Student: What is the target, and where does the binder sit?

Tutor: It is HicA, a bacterial mRNA interferase. The binder, a nanobody, is modelled against a patch of strands and adjoining loops that mixes basic and hydrophobic side chains. All structures and binding effects here are computed, and would need experiments to confirm them.

Student: Here is the target sequence: MTELPQANGREVIRALEKAEFFVKRHRGSHAVVVHKHDLMRRAIVPVHGSKDVKPGTLRAILRGAHLTVKEFKELLR

And the starting nanobody: QLQLVESGGGLVQAGGSMRLSCAASRNTDGYIVGWHRQAPGKQRELVAKIDPDGTGYADSVKGRFTISRDNTKNTVYLQMNSLKVEDTAVYYCAALDEDTIDSYWGQGTQVTVSS

Predicted structure:
Amino acid sequence: MTELPQANGREVIRALEKAEFFVKRHRGSHAVVVHKHDLMRRAIVPVHGSKDVKPGTLRAILRGAHLTVKEFKELLR
Amino acid sequence: QLQLVESGGGLVQAGGSMRLSCAASRNTDGYIVGWHRQAPGKQRELVAKIDPDGTGYADSVKGRFTISRDNTKNTVYLQMNSLKVEDTAVYYCAALDEDTIDSYWGQGTQVTVSS
Repeated sequence: MTELPQANGREVIRALEKAEFFVKRHRGSHAVVVHKHDLMRRAIVPVHGSKDVKPGTLRAILRGAHLTVKEFKELLR
Repeated sequence: QLQLVESGGGLVQAGGSMRLSCAASRNTDGYIVGWHRQAPGKQRELVAKIDPDGTGYADSVKGRFTISRDNTKNTVYLQMNSLKVEDTAVYYCAALDEDTIDSYWGQGTQVTVSS
């Protein structure tokens, strides 16, 4: 079992961009990210400076993006 | 709830044209609307999308396919020209709410391009 990493919103977005997601729009402190090749892979990412995304929220982001924790950790590097 | 119904698929000769329609149960303003396709044994791929910011196309269909929207009919179209055998697939209309990221799919329509 791979433990969930700590990452702030900008780090999450950067990792998703490596996986061919893009920021479609910003809604206040949140970014809507969508996969370039599959509209069903998408997430809403909170961006609050250097604060880490809460674990429950990060799990929901990965679920919506169809990414495993292992894949996400590799993208963070 | 948004409902999407595709129509317009069928059999067409290579080099031919076909227009797909995606009828929505209500206005799709505020949605990203796109056409995906899936050929046997292949991954589903987005071929065209339209939203308030404009249109986008997969490289494999640029110059041949055109997506458009008629808000008076709540319908999104995919005009497919210069069709190739490799365009053979089930084509799905999909919509993504830009704010909630709720998503909706149609049932799909078969497009078969024969040589």

Numbering is sequential along each chain, with no antibody scheme. What does the starting interface look like?

Tutor: The binder's CDR3 lies against target R42, A43 and I44. Acidic residues in CDR2 and CDR3 pair with target K24, R25 and R27, while the framework meets the target loop from H37 to M40.

Student: The first candidate is A95F/T100W, in CDR3. A95 only grazes target M40, and T100 grazes target I44. What happens?

Tutor: It underperforms the start in silico, with no reliable pose. There may be too little room for these aromatic rings, though neither can be blamed separately. The start remains the parent sequence, meaning the best so far, on which each candidate is built.

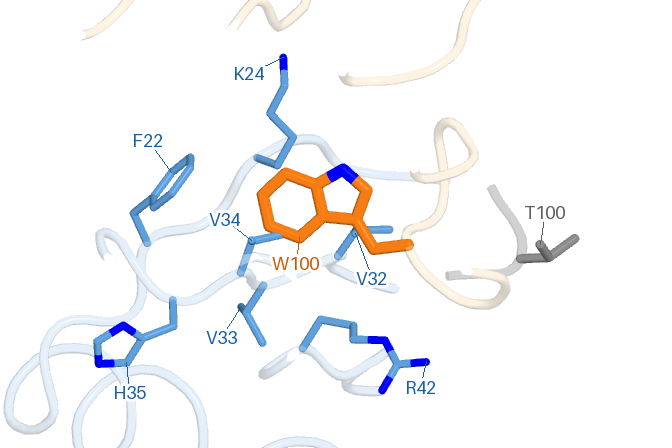
T100W is overlaid on the earlier pose, old side chain gray and new orange, with target F22, K24, V32, V33, V34, H35 and R42 in blue. The close-ups each come from a single predicted structure, whose polar contacts are dashed; the text goes by what most predictions agree on, which may be fewer bonds.

Student: What about D53R/I101L? D53, in CDR2, forms a salt bridge with target K24. I101, in CDR3, has a backbone hydrogen bond to target R42 and rests against R42, A43 and I44.

Tutor: Predicted affinity decreases, and the binder's placement is uncertain. Arginine could repel target K24, and leucine branches differently from isoleucine, so either might contribute.

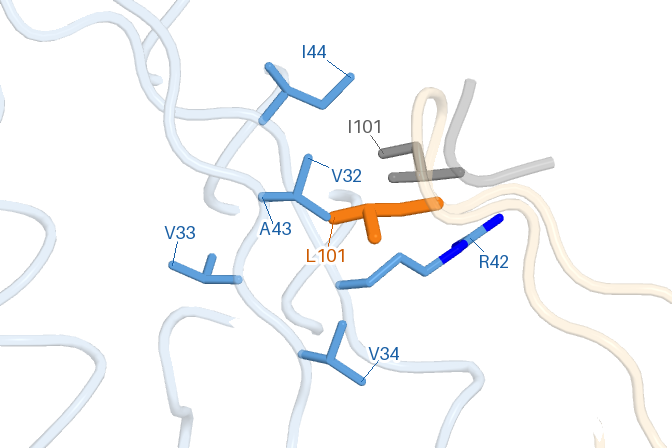
I101L is overlaid on the earlier pose beside target V32, V34, R42, A43 and I44.

Student: And I101F alone, at that same contact with target R42, A43 and I44?

Tutor: That underperforms in silico. There is no dependable pose to inspect, but hydrophobic character alone seems insufficient here.

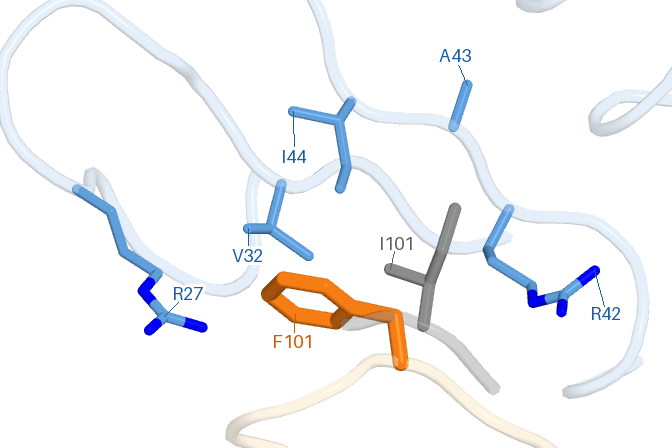
I101F is shown with target R27, V32, R42, A43 and I44.

Student: In CDR1, I32 leans on target K24 and L39, and G34 just brushes L39. How does I32T/G34L fare?

Tutor: Predicted affinity decreases, and no clear pose emerges. Threonine may weaken a nonpolar contact, or leucine may crowd the space that glycine leaves open.

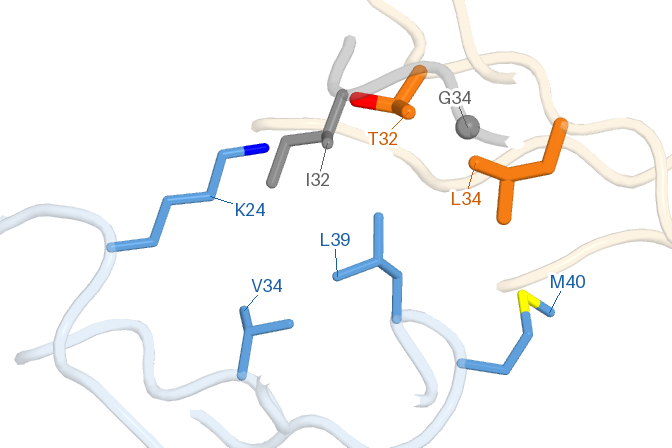
I32T/G34L is shown with target K24, V34, L39 and M40.

Student: I101D puts an acid where isoleucine lies against target R42, A43 and I44. What follows?

Tutor: It underperforms in silico and cannot be placed reliably. Any attraction to target R42 apparently fails to make up for isoleucine's packing.

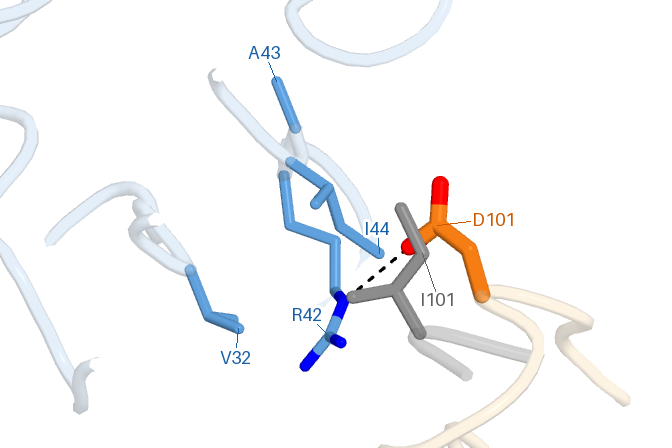
I101D appears beside target V32, R42, A43 and I44.

Student: And I101M, with a flexible, unbranched side chain on that same target strand?

Tutor: Predicted affinity decreases, again without a trustworthy pose. Isoleucine branches at its beta carbon and favors an extended backbone, which may support both the packing and the hydrogen bond. Leucine, phenylalanine, aspartate and methionine all lack that feature.

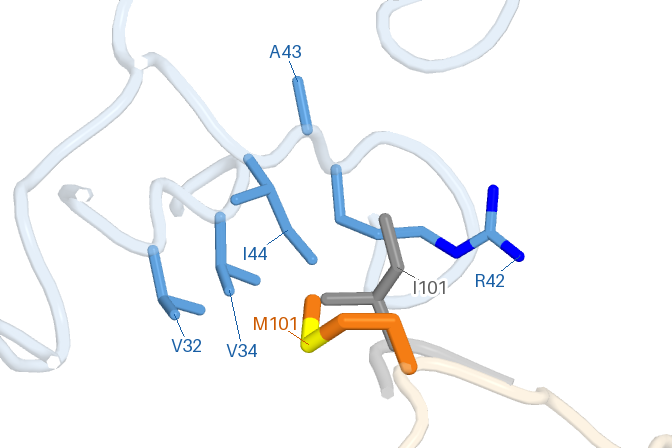
I101M appears with target V32, V34, R42, A43 and I44.

Student: S103, in CDR3, touches target M40 and hydrogen bonds to target R42. What does S103L do?

Tutor: Predicted affinity increases greatly, and this candidate becomes the parent sequence. L103 nestles against target L39, M40 and R42. Binder I32 gains contact with target V34, and binder E98 with target K24. The framework loses the hydrogen bonds from H36 to target L39 and from L46 to target H37, plus R44's salt bridge to target D38. Covering the nonpolar patch probably outweighs the lost polar contacts.

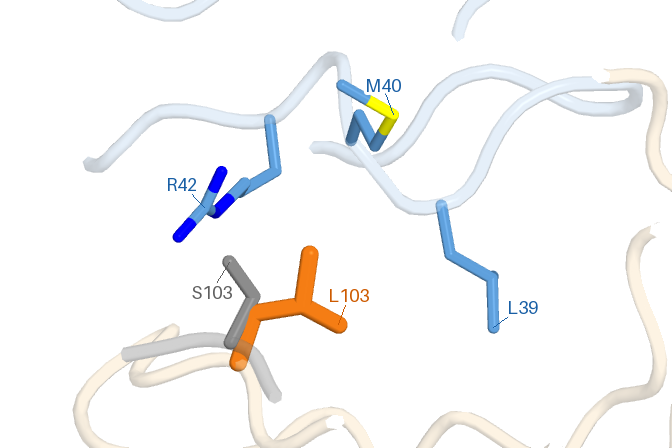
S103L is shown against target L39, M40 and R42.

Student: Next is P52D/G56D, in CDR2, where neither original residue keeps a steady contact with the target.

Tutor: It outperforms the parent sequence in silico, and both replacements carry forward. D52 only grazes target R25, and D56 makes no lasting contact. Extra negative charge near a basic surface may help, but direct contacts explain little.

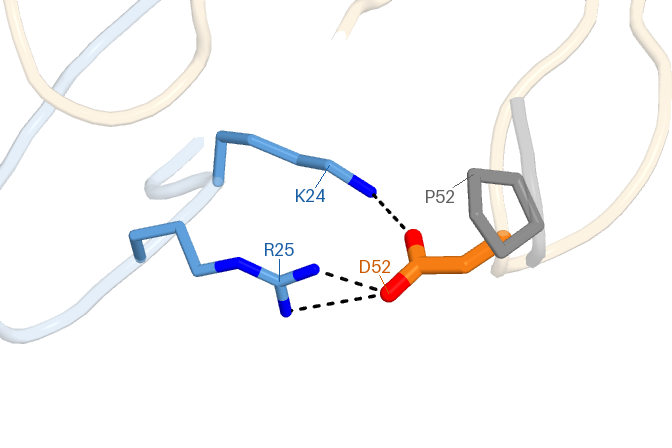
P52D is shown near target K24 and R25.

Student: What of D29I/I101M? D29, in CDR1, has no stable target contact, while I101 still lies along target R42, A43 and I44.

Tutor: Predicted affinity decreases sharply. I29 makes no steady contact either. M101 keeps the backbone hydrogen bond and touches target V32, R42 and I44, but not A43. Binder R44 gains a salt bridge to target D38 and contact with M40. Methionine may fit the strand less well, though removing D29's charge could also matter.

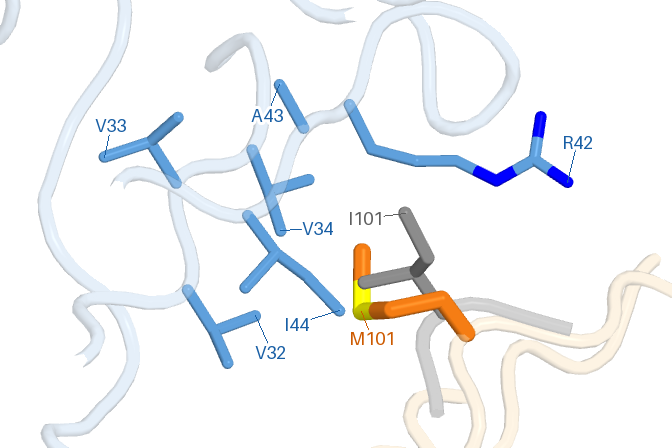
I101M is drawn with target V32, V33, V34, R42, A43 and I44.

Student: D53 pairs with target K24, and L96, in CDR3, sits against target V34 and R42. How does D53S/L96T compare?

Tutor: It underperforms by a wide margin in silico, leaving no reliable pose. Serine removes a charge and threonine offers less nonpolar surface, so both contacts plausibly suffer.

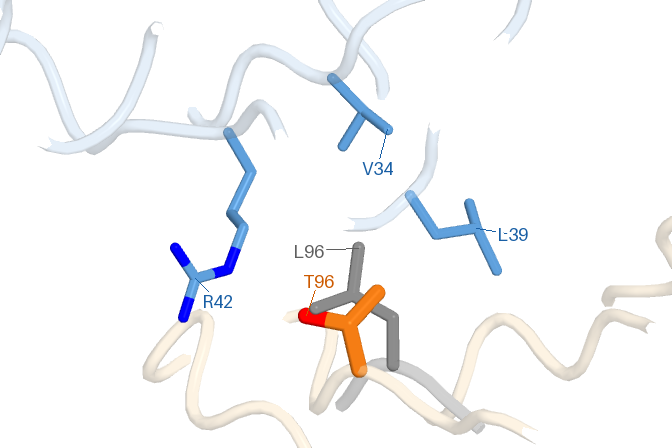
L96T is drawn with target V34, L39 and R42.

Student: And G30D/I101M? G30, in CDR1, has no steady partner, and I101 has its usual contacts with target R42 through I44.

Tutor: There is a large decrease in predicted affinity, and the pose is unresolved. This fits the earlier methionine results, although G30D's share is unknown.

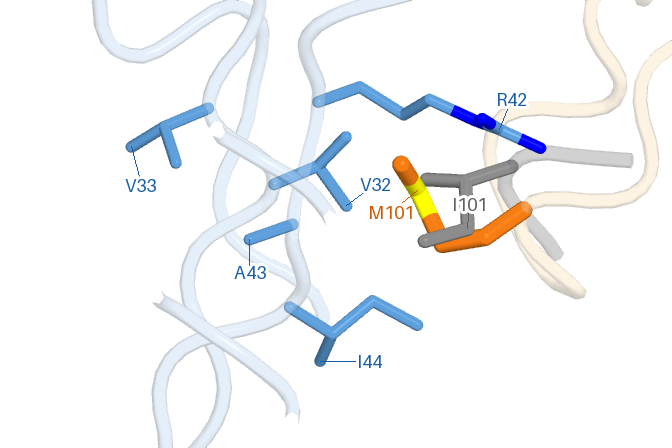
I101M is shown beside target V32, V33, R42, A43 and I44.

Student: K49, in CDR2, lightly touches target F22, K36 and L39. E98, in CDR3, rests on target K24 and forms salt bridges with K24 and R25. What about K49M/E98K?

Tutor: It underperforms in silico. M49 settles against target F22, while K98 touches target R25, bringing like charges together. Binder R44 gains contact with target M40, but D51's packing and D53's salt bridge with target K24 disappear, as does L96's contact with target V34. Repulsion is a plausible cause, though it is not isolated.

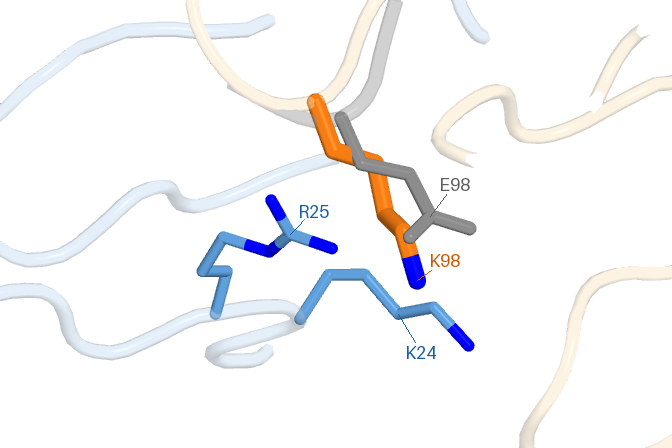
E98K is shown with target K24 and R25.

Student: In CDR3, D99 forms a salt bridge with target R27, and L103 covers target L39, M40 and R42. What does D99I/L103Y give?

Tutor: Predicted affinity decreases. I99 touches target R27 without the charge pairing, and Y103 keeps target M40 and R42 but misses L39. Binder R44 gains a salt bridge to target D38, while binder D51 stops packing against target K24. Either replacement could account for the decline.

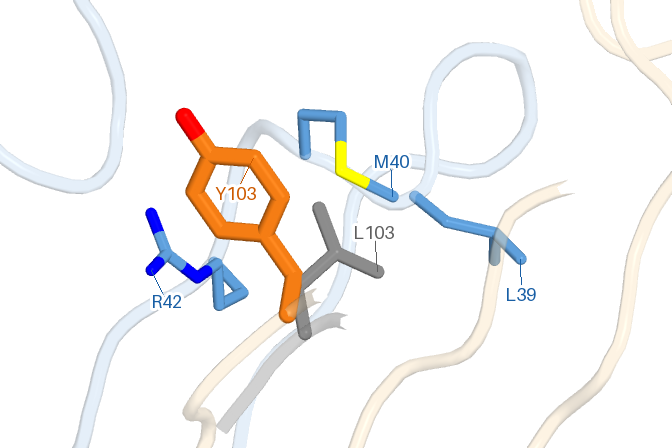
L103Y appears against target L39, M40 and R42.

Student: Then L96F/L103D changes the leucine on target V34 and R42 together with the one on target L39, M40 and R42.

Tutor: In silico it underperforms heavily, with no credible placement. Aspartate probably suits the nonpolar patch poorly, and phenylalanine may be too bulky at 96.

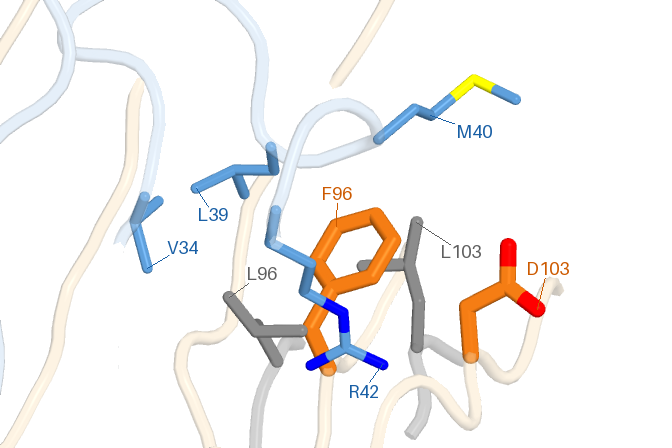
L96F/L103D appears with target V34, L39, M40 and R42.

Student: How about I32V/I101F? Binder I32 now touches target K24, V34 and L39, and I101 lies on target R42 through I44.

Tutor: Predicted affinity decreases steeply, and no dependable pose results. I101F is already unfavorable alone, and shortening I32 may remove further packing.

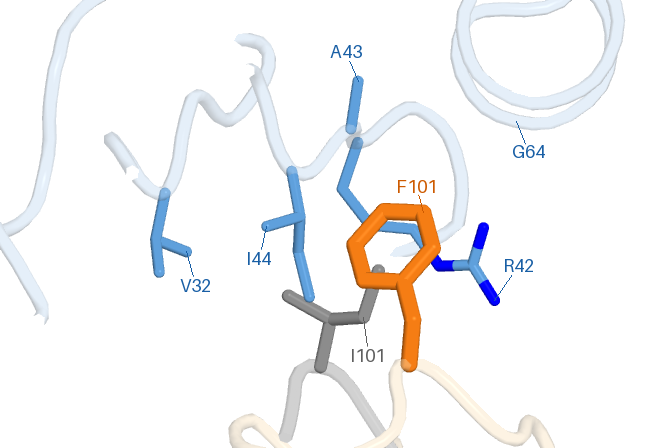
I101F is drawn with target V32, R42, A43, I44 and G64.

Student: And I32Y alone, at that contact with target K24, V34 and L39?

Tutor: It greatly underperforms in silico. The pose is uncertain, but a large ring with a polar tip may not fit where isoleucine does.

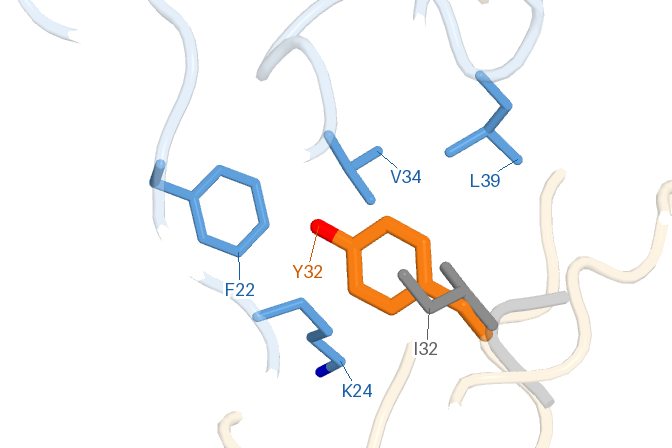
I32Y is drawn among target F22, K24, V34 and L39.

Student: K49H replaces the lysine that skims target F22, K36 and L39. What is the result?

Tutor: Predicted affinity decreases. H49 holds no steady target contact. A longer side chain may be useful here, though such faint contacts offer little explanation.

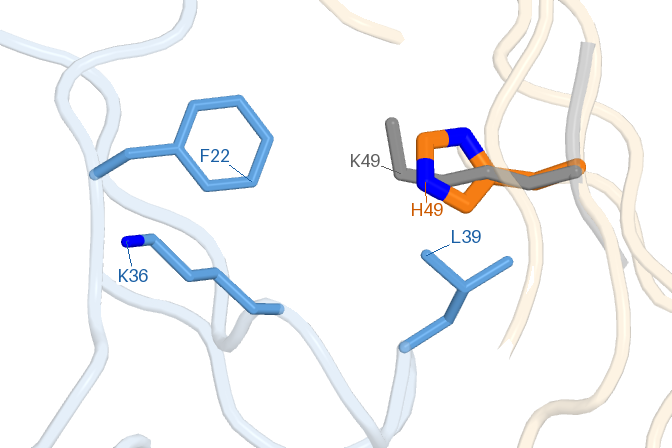
K49H is shown near target F22, K36 and L39.

Student: What about I32V/D52I? I32 meets target K24, V34 and L39, and D52 just reaches target R25.

Tutor: That candidate underperforms markedly in silico. Binder V32 keeps target K24 and L39 but loses V34, and I52 has no stable contact. Valine may be too short, and trading a charge for an unpartnered hydrophobic group may add a cost.

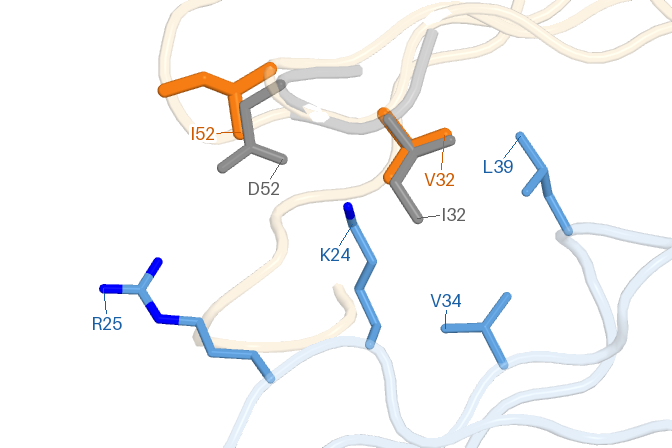
I32V/D52I is shown with target K24, R25, V34 and L39.

Student: And D52T/E98A? D52 grazes target R25, while E98 rests on target K24 and pairs with the charges of K24 and R25.

Tutor: Predicted affinity increases, making this the parent sequence. T52 has no steady contact, and A98 still touches target K24 without the salt bridges. Binder R44 gains contact with target M40, and binder D51 loses its packing against target K24. The contacts do not readily explain the gain. Perhaps glutamate's salt bridges fail to repay the cost of shedding water, but neither replacement is tested alone.

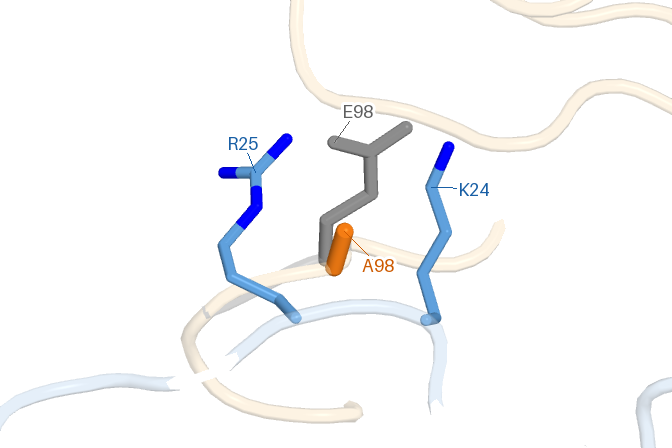
E98A is shown beside target K24 and R25.

Student: Which design is best overall?

Tutor: The one carrying P52T/G56D/E98A/S103L relative to the start, which it far outperforms in silico, with a confidently predicted interface. Its sequence is: QLQLVESGGGLVQAGGSMRLSCAASRNTDGYIVGWHRQAPGKQRELVAKIDTDGTDYADSVKGRFTISRDNTKNTVYLQMNSLKVEDTAVYYCAALDADTIDLYWGQGTQVTVSS

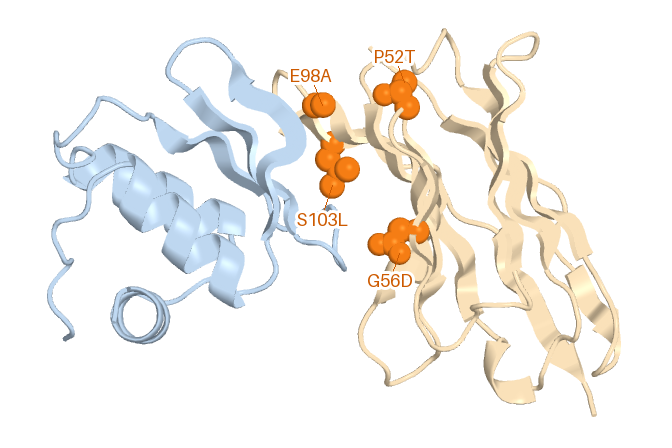
The whole final complex shows the target in pale blue and the binder in pale orange, with side chains that differ from the start as orange spheres.

Student: So what does this target want from a binder?

Tutor: The predictions favor closely fitting aliphatic side chains: binder L103 on target L39, M40 and R42; I101 along target R42 through I44, with its backbone hydrogen bond; I32 on target K24, V34 and L39; and L96 on target V34 and R42. Single replacements support the choices at 32, 101 and 103, whereas L96 is changed only alongside other positions.

Around these, they favor acids facing the basic edge, with binder D51 and D53 paired to target K24, and D99 paired to target R25 in the final model. Alanine can serve at 98, at least alongside T52. In that model, binder K49 meets target F22, and framework H36, R44, L46 and W105 hold the target loop from H37 to M40.

The predictions argue against aromatic rings at 32 or 101, and against methionine or aspartate at 101. Less directly, from paired replacements, they disfavor shortening I32, putting aspartate or tyrosine at 103, and placing positive charge at 53 or 98, opposite target K24 and R25.